A lone phenylalanine, the only aromatic residue among aliphatic and charged neighbours, marked the site studied on large ribosomal subunit protein bL12 from Petrotoga mobilis.

The target sequence was: MTKEELINEIKNMTVGELAELVKALEDEFGVSAAAPVMAAVPGVAGVSPAQQEEEKTDFKVVLKGFGDKKIGVIKVVREITNLGLKEAKDLVEKAGTPDAVIKEGVPKEEAEEIKKKLEEAGAEVELK

The starting design, a 93-residue minibinder, was: SPEEVAQYEEAVELAEIMEVFARDEIEKLDRALAELGDPGGEEARRLRTKKYNVEVVLMAVEKARRDADRGYVVEAGEILERLANILDAVLQQ

Backbone model:
Amino acid sequence: MTKEELINEIKNMTVGELAELVKALEDEFGVSAAAPVMAAVPGVAGVSPAQQEEEKTDFKVVLKGFGDKKIGVIKVVREITNLGLKEAKDLVEKAGTPDAVIKEGVPKEEAEEIKKKLEEAGAEVELK
Amino acid sequence: SPEEVAQYEEAVELAEIMEVFARDEIEKLDRALAELGDPGGEEARRLRTKKYNVEVVLMAVEKARRDADRGYVVEAGEILERLANILDAVLQQ
Repeated sequence: MTKEELINEIKNMTVGELAELVKALEDEFGVSAAAPVMAAVPGVAGVSPAQQEEEKTDFKVVLKGFGDKKIGVIKVVREITNLGLKEAKDLVEKAGTPDAVIKEGVPKEEAEEIKKKLEEAGAEVELK
Repeated sequence: SPEEVAQYEEAVELAEIMEVFARDEIEKLDRALAELGDPGGEEARRLRTKKYNVEVVLMAVEKARRDADRGYVVEAGEILERLANILDAVLQQ
């Protein structure tokens, strides 16, 4: 089958047939259809270790990782930073380096809000 | 409706992101294949298989985007979210 023939076959699918193709692709690559199980882990960190340092009022949001949800993380980073697609992709690909700064110079409440959005998308985030 | 417009815009944005990633990967794979020089090896076969998988995902993304344009906004959005997970898996091969 030529590439053009395959394009035409997919192009002419109903939305229901496309959903069936997607299910077959999930099975092929071992992807779960309802996979947000990691996002709902209520393994609450004892988040109040004795962090008695006086509050910073000027926070930096650093991306430490994107787990297995790179594309979703890039979407959220783009929304937060208003970067172009290429630039947001490049920034997310720096995850784990000091240069992966999503936002800096923000109040604590804003930084925590940004961290929450990124974590909901599957990211690992550190506030500095 | 405002809610339906927002769902459509979110679906289209997700599709655009996936299209960029997929096309970028196809270009990288084409360069890697060209640099191997000899098409008969196991590495060349692996790269061609990966390229084919990325191309199928890209075609499905483009189709879902058209379904959203034709008014199947909720269905297309769900399909696109599933395709994003598939593309993440394929890119890691």

Binder helices 2 and 3 covered that phenylalanine, F29, and a hydrophobic target surface that included L6, I10, L18, V22 and L25. Binder helix 1 met a lysine-rich region around target I71. All structures were computed, and every effect was inferred by comparing predicted interfaces rather than by measurement. Each variant was built on the best design so far, termed the baseline, and its substitutions were carried forward only if it ranked higher.

The substitution I79→R replaced an isoleucine in binder helix 3 that rested against target L18 and A19. The prediction: a worse binder. The arginine kept these contacts and reached target V22, but probably paid a price for bringing a charge onto a hydrophobic patch.

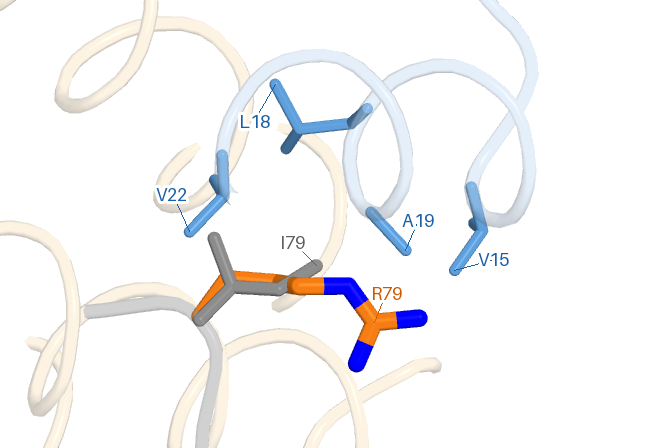
I79→R beside target V15, L18, A19 and V22, with the old side chain gray, the new one orange and target residues blue. Throughout, dashed lines are the polar contacts of just the one model drawn; a bond that most other predictions lack is treated as absent in the text.

In helix 2, Y52→F removed the hydroxyl from a ring lying against target L6. Taken alone, this variant was expected to bind about as tightly as the baseline. The phenylalanine still met L6, suggesting that the hydroxyl contributed little.

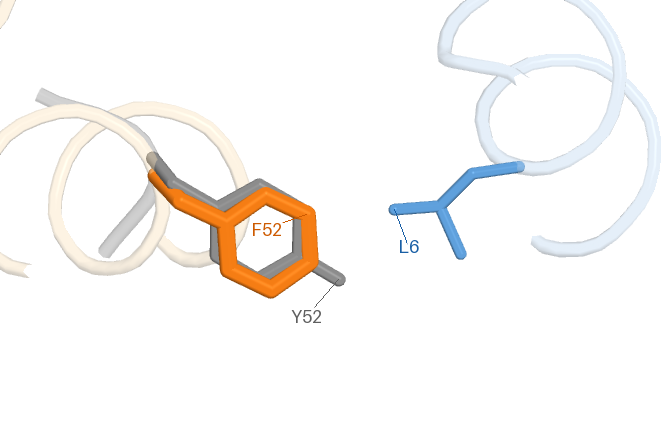
Y52→F beside target L6.

E13→L, in helix 1, replaced a glutamate that formed a salt bridge with target R78 but also lay near the like charge of E79. The binder was predicted to hold the target no differently. Leucine lay against target K75, R78 and E79, and the added packing and relief of repulsion may have offset the lost bridge.

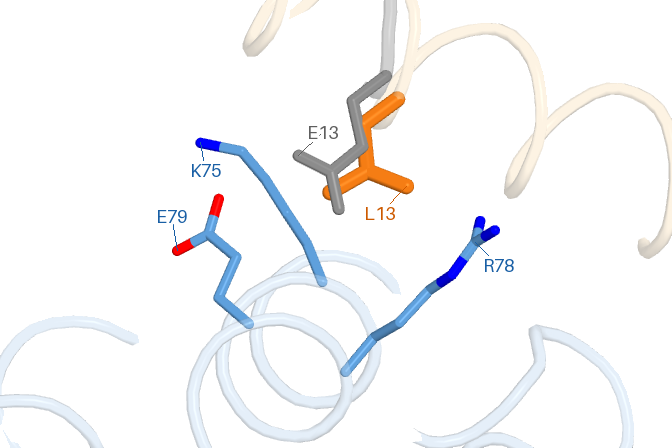
E13→L with target K75, R78 and E79.

R82→Q altered a helix 3 arginine that touched target V22 and paired with E26. Introduced into this binder, it was a neutral change for predicted binding. Glutamine kept both neighbours and hydrogen-bonded to E26, apparently an adequate substitute for the salt bridge.

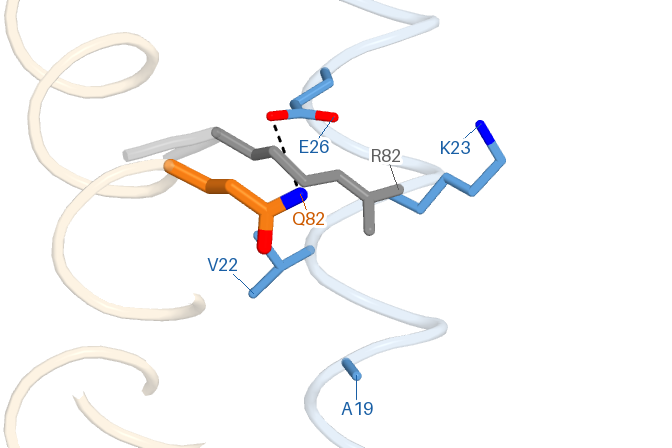
R82→Q with target A19, V22, K23 and E26.

The next variant combined M18→L in helix 1 with D88→Q and Q92→R in helix 3. The methionine and aspartate had contacted target I71, while the glutamine grazed D68. The computed result: a weaker binder. Binder L18 and Q88 both kept contact with I71, Q88 hydrogen-bonded to the target backbone from K69 to I71, and R92 paired with target D68. These seemingly favorable contacts did not explain the decline.

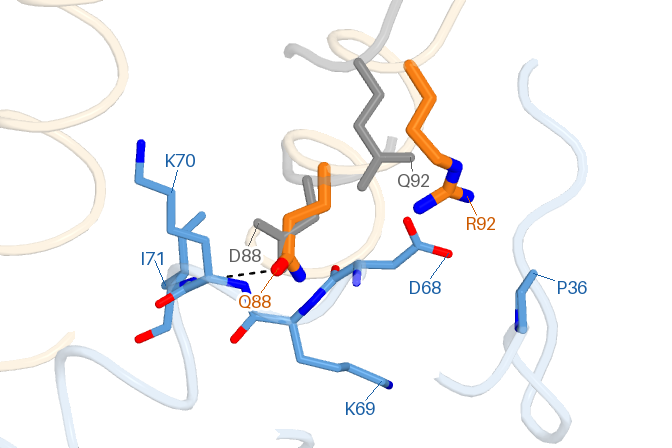
D88→Q and Q92→R near target D68, K69, K70 and I71.

A64→I in helix 2 and N85→I in helix 3 changed peripheral residues, the former just reaching target L18 and the latter V31 and K69. Taken together, they were expected to leave affinity about where it was. The isoleucines settled against target L18 and V31, respectively, but binder I79 lost its contact with L18, so packing may simply have been redistributed.

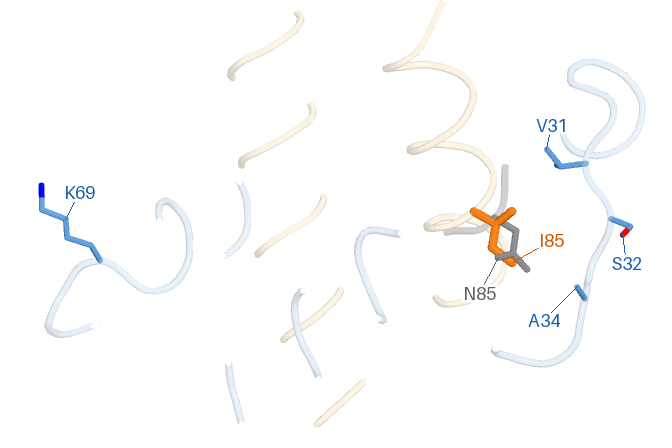
N85→I near target V31, S32, A34 and K69.

V20→K put a long, charged side chain on helix 1, where valine had only brushed target L85. In the prediction, it made the design bind better, and this variant became the baseline. The lysine lay against target I71, while binder E10 and E13 now paired with target K89 and binder F21 faced target K75, R78 and L85. The benefit may therefore have come from a different seating of the helix as much as from the lysine's own contact.

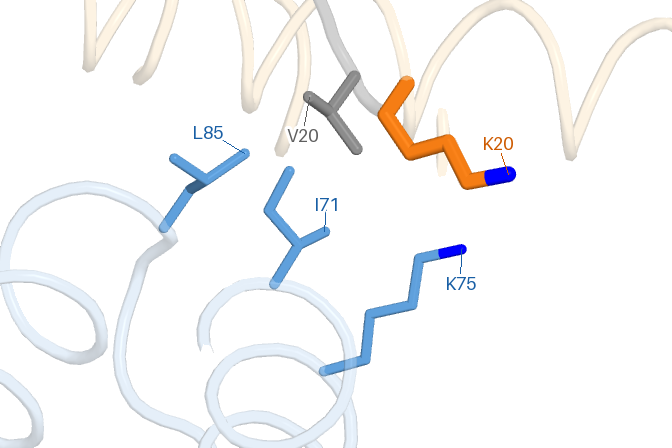
V20→K with target I71, K75 and L85.

D67→V replaced a helix 2 aspartate that touched target V15. Introduced into the new baseline, it was neutral for modelled binding. Valine met the same residue, and the better hydrophobic match apparently counted for little there.

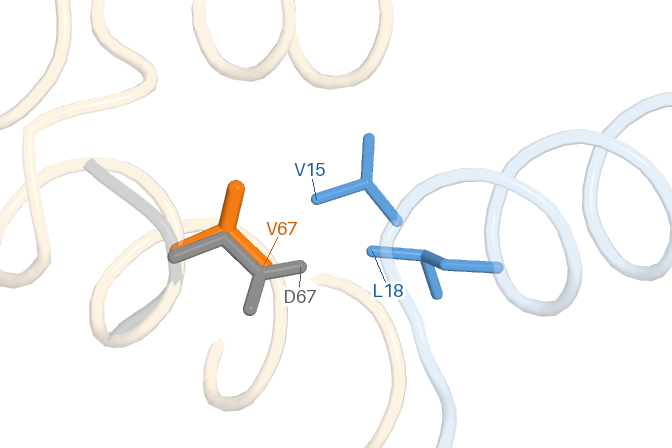
D67→V beside target V15 and L18.

F21→L, D67→E and I79→R changed one residue in each helix. On the target, the phenylalanine had contacted K75, R78 and L85, the aspartate V15, and the isoleucine L18 and A19. The prediction: a far worse binder. Leucine no longer reached R78, glutamate stayed on V15, and arginine spread across V15, L18, A19 and V22, hydrogen-bonding to the V15 backbone. Having been unfavorable alone, the arginine was a likely contributor, though its share was unresolved.

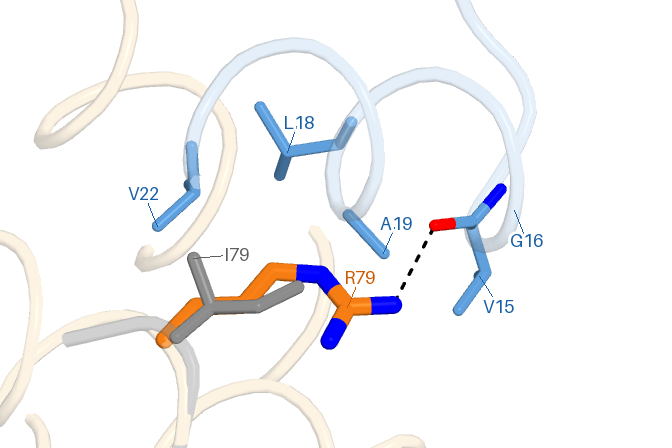
I79→R among target V15, G16, L18, A19 and V22.

E13→W was combined with I79→K and, late in helix 3, L91→E. The glutamate had paired with target K70 and K89, the isoleucine had covered L18 and A19, and the leucine had scarcely reached R78. As a set, these were expected to bind less tightly than the baseline. Tryptophan lay against target K70 and I71, lysine against L18, A19 and V22, and the new glutamate paired with R78. A charge at binder position 79 was again suspect, although the salt bridges lost at position 13 could also have mattered.

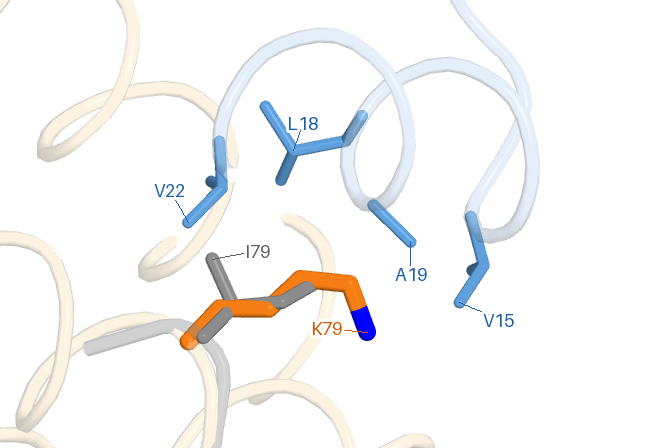
I79→K among target V15, L18, A19 and V22.

R23→E, M59→I and Y72→R fell in helix 1, helix 2 and a loop. The arginine had no consistent partner, the methionine spanned target K3, L6, I7 and I10, and the tyrosine touched V15. The design was predicted to bind much as before. Binder E23 remained unengaged, I59 reached only target I7 and I10, and R72 merely skimmed target V15, suggesting that some of this packing was dispensable or compensated elsewhere.

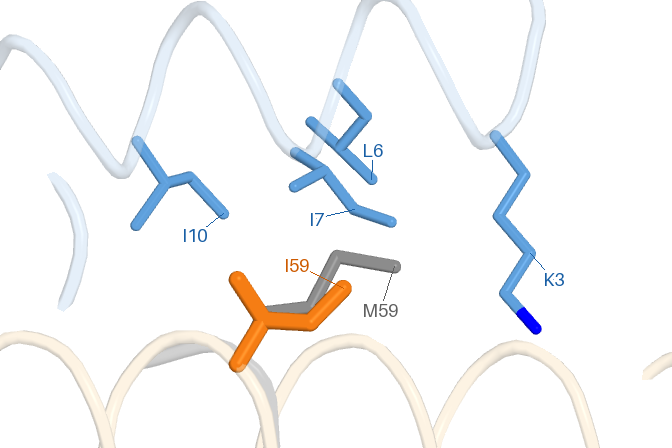
M59→I with target K3, L6, I7 and I10.

Y52→F and Q92→R were then tried with A64→G. The tyrosine had rested on target L6 and the alanine had grazed L18, while the glutamine had no stable contact in this baseline. Introduced together, they improved predicted binding, and all were carried forward. Binder F52 and G64 kept the same partners, whereas R92 hydrogen-bonded to the backbone of target L83, despite the like charge of R78 nearby. That bond may have helped, but no substitution could be credited individually.

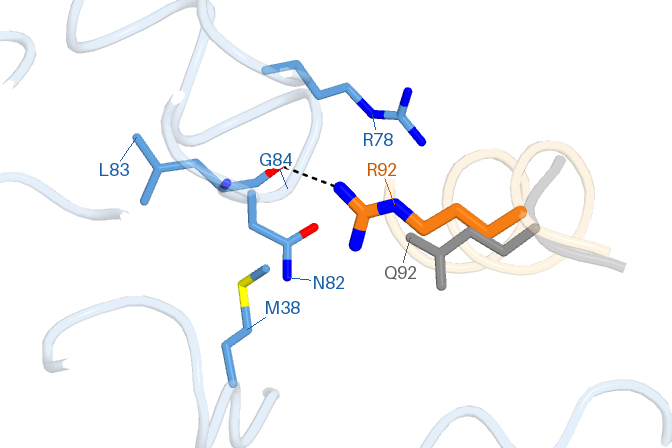
Q92→R near target M38, R78, N82, L83 and G84.

E13→A and F21→V shortened two side chains on helix 1. The glutamate had bridged to target K70 and K89 while lying near E93, and the phenylalanine had contacted I71, I74, K75 and L85. The computed result: a better binder, which became the baseline. The pose shifted, leaving the alanine just within reach of target R78 and the valine against I71 and K89, while binder E10 exchanged an acidic neighbourhood around target K89 for a salt bridge with K75, albeit near E79. Less bulk plausibly let the helix settle more favorably, although the two effects were not separated.

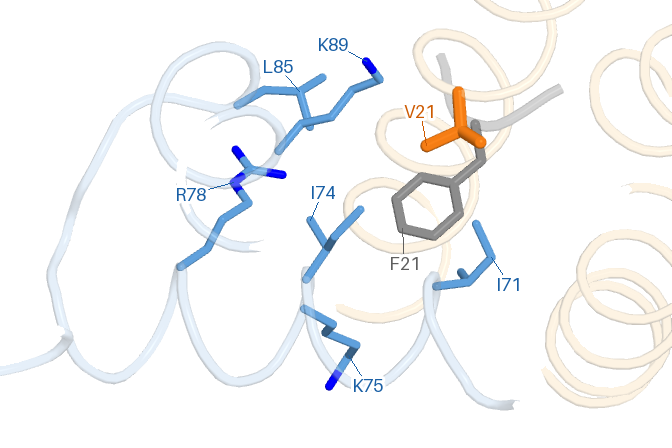
F21→V with target I71, I74, K75, R78, L85 and K89.

K63→W and D67→I lay a turn apart on helix 2. The lysine had run along target I10, K11, M13 and L18, hydrogen-bonding to the M13 backbone, and the aspartate had touched V15. Taken as a pair, they were expected to bind far less tightly than the baseline. Tryptophan bonded to the target backbone at I10 and M13, and isoleucine covered V15 and L18, but binder helix 1 lost contacts with target I71, R78 and K86. The bulky ring may have disturbed the wider fit, though it was not tested alone.

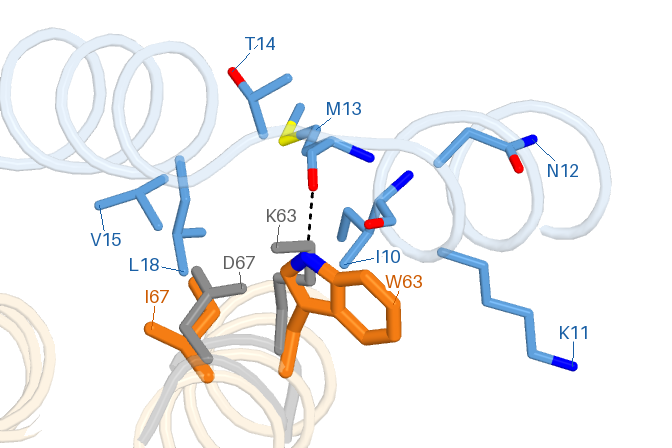
K63→W and D67→I beside target I10, K11, M13, V15 and L18.

N85→V removed a helix 3 asparagine that now hydrogen-bonded to target K69. It made no appreciable difference to predicted binding. Valine touched target V31 instead, apparently an even trade of a polar contact for a nonpolar one.

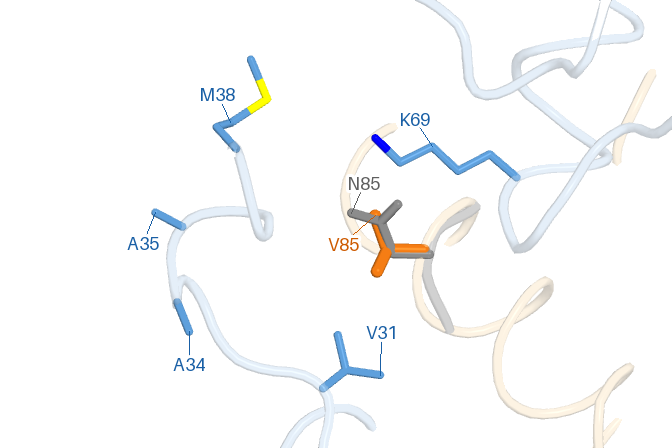
N85→V near target V31, A34, A35, M38 and K69.

V21→Y returned an aromatic ring to helix 1, where valine sat against target I71 and K89. Introduced into this binder, it was a large setback for predicted binding. Tyrosine additionally reached target K70 and I74 and hydrogen-bonded to E93, but binder E10 lost its bridge to target K75, and binder K20 parted from target K86 and K89. The larger side chain seemed to gain its contacts at its neighbours' expense.

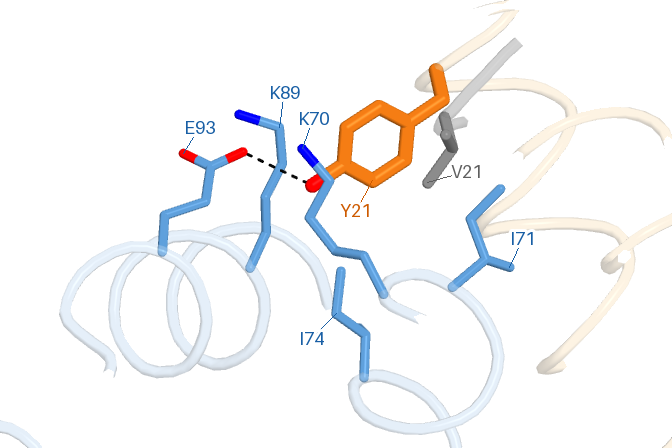
V21→Y with target K70, I71, I74, K89 and E93.

M18→L was next combined with N85→R and D88→N. The methionine had touched target I71, the asparagine had bonded to K69, and the aspartate had nestled against D68, K69 and I71, hydrogen-bonding to the backbone of K70 and I71. The prediction: a much weaker binder. Leucine stayed on I71, arginine made only glancing contacts, and the new asparagine kept the backbone bond to I71 but not to K70. A carboxylate may suit these backbone amides better, although both variants that altered binder D88 also carried M18→L.

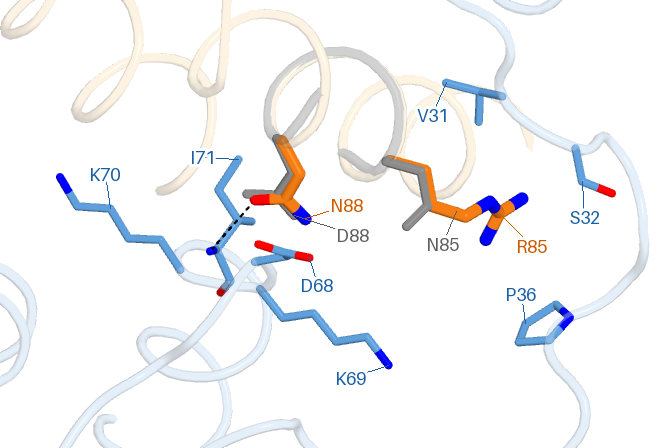
D88→N and N85→R near target V31, S32, P36, D68, K69, K70 and I71.

D24→E lengthened a helix 1 aspartate that lay against target K89 and formed a salt bridge with it. Taken alone, this variant was expected to bind less tightly than the baseline. The bridge survived, but binder K20 lost contact with target K89, and binder I17 with target R78, suggesting that the extra methylene upset the spacing.

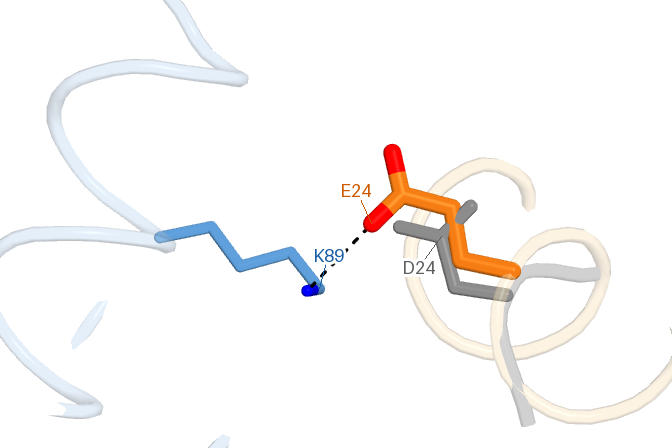
D24→E beside target K89.

K20→Q, V56→M and R82→I involved all three helices. The lysine had lain along target L85, K86 and K89, the valine had touched L25, and the arginine had met V22 and paired with E26. In the prediction, they made the design bind far worse. Glutamine lost K86, methionine spread over L6, L25 and F29, and isoleucine retained V22 and E26 without the salt bridge. Crowding at binder position 56 or the lack of a polar partner for target E26 could have contributed, but neither was isolated.

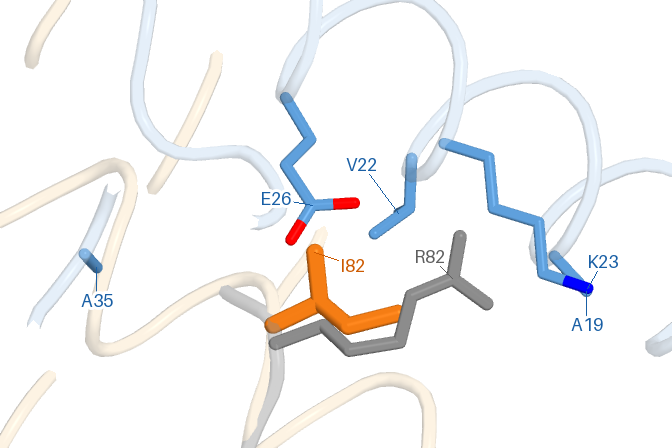
R82→I with target A19, V22, K23, E26 and A35.

The best design overall carried E13→A, V20→K, F21→V, Y52→F, A64→G and Q92→R. It ranked far above the start, and its interface was predicted with confidence.

Its sequence was: SPEEVAQYEEAVALAEIMEKVARDEIEKLDRALAELGDPGGEEARRLRTKKFNVEVVLMAVEKGRRDADRGYVVEAGEILERLANILDAVLRQ

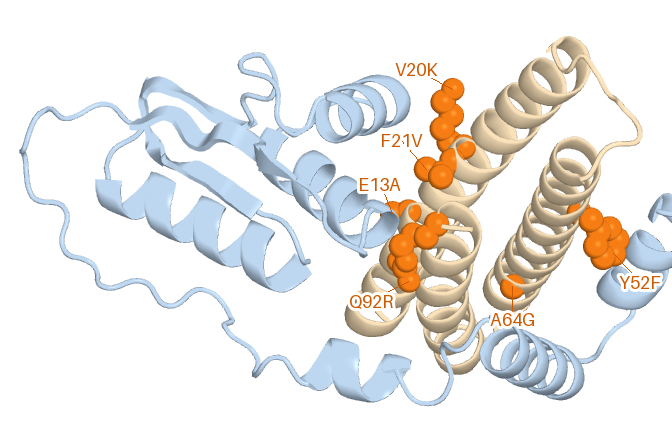
The final complex, with the target pale blue, the binder pale orange and side chains that differ from the start as orange spheres.

The predictions favored a binder that covered the target's hydrophobic surface with nonpolar side chains, supplied here by binder F52, V56, M59, I79, L83, I86 and V90. Around these, they favored keeping lysine at binder position 63, against the target backbone, and arginine or glutamine at 82, opposite target E26. Target I71 was enclosed by binder I17, M18, V21, A84 and L87, with D88 bonding to the adjacent backbone and R92 pairing with target D68. On helix 1, the preferred combination was small residues at 13 and 21, lysine at 20, and the shorter acid, aspartate, at 24. Binder positions 52, 67 and 85 tolerated some variation. The predictions argued against a positive charge at 79, tyrosine at 21 and glutamate at 24 and, less certainly because the substitutions came in groups, against added bulk at 56 or 63 and the replacement of M18 and D88.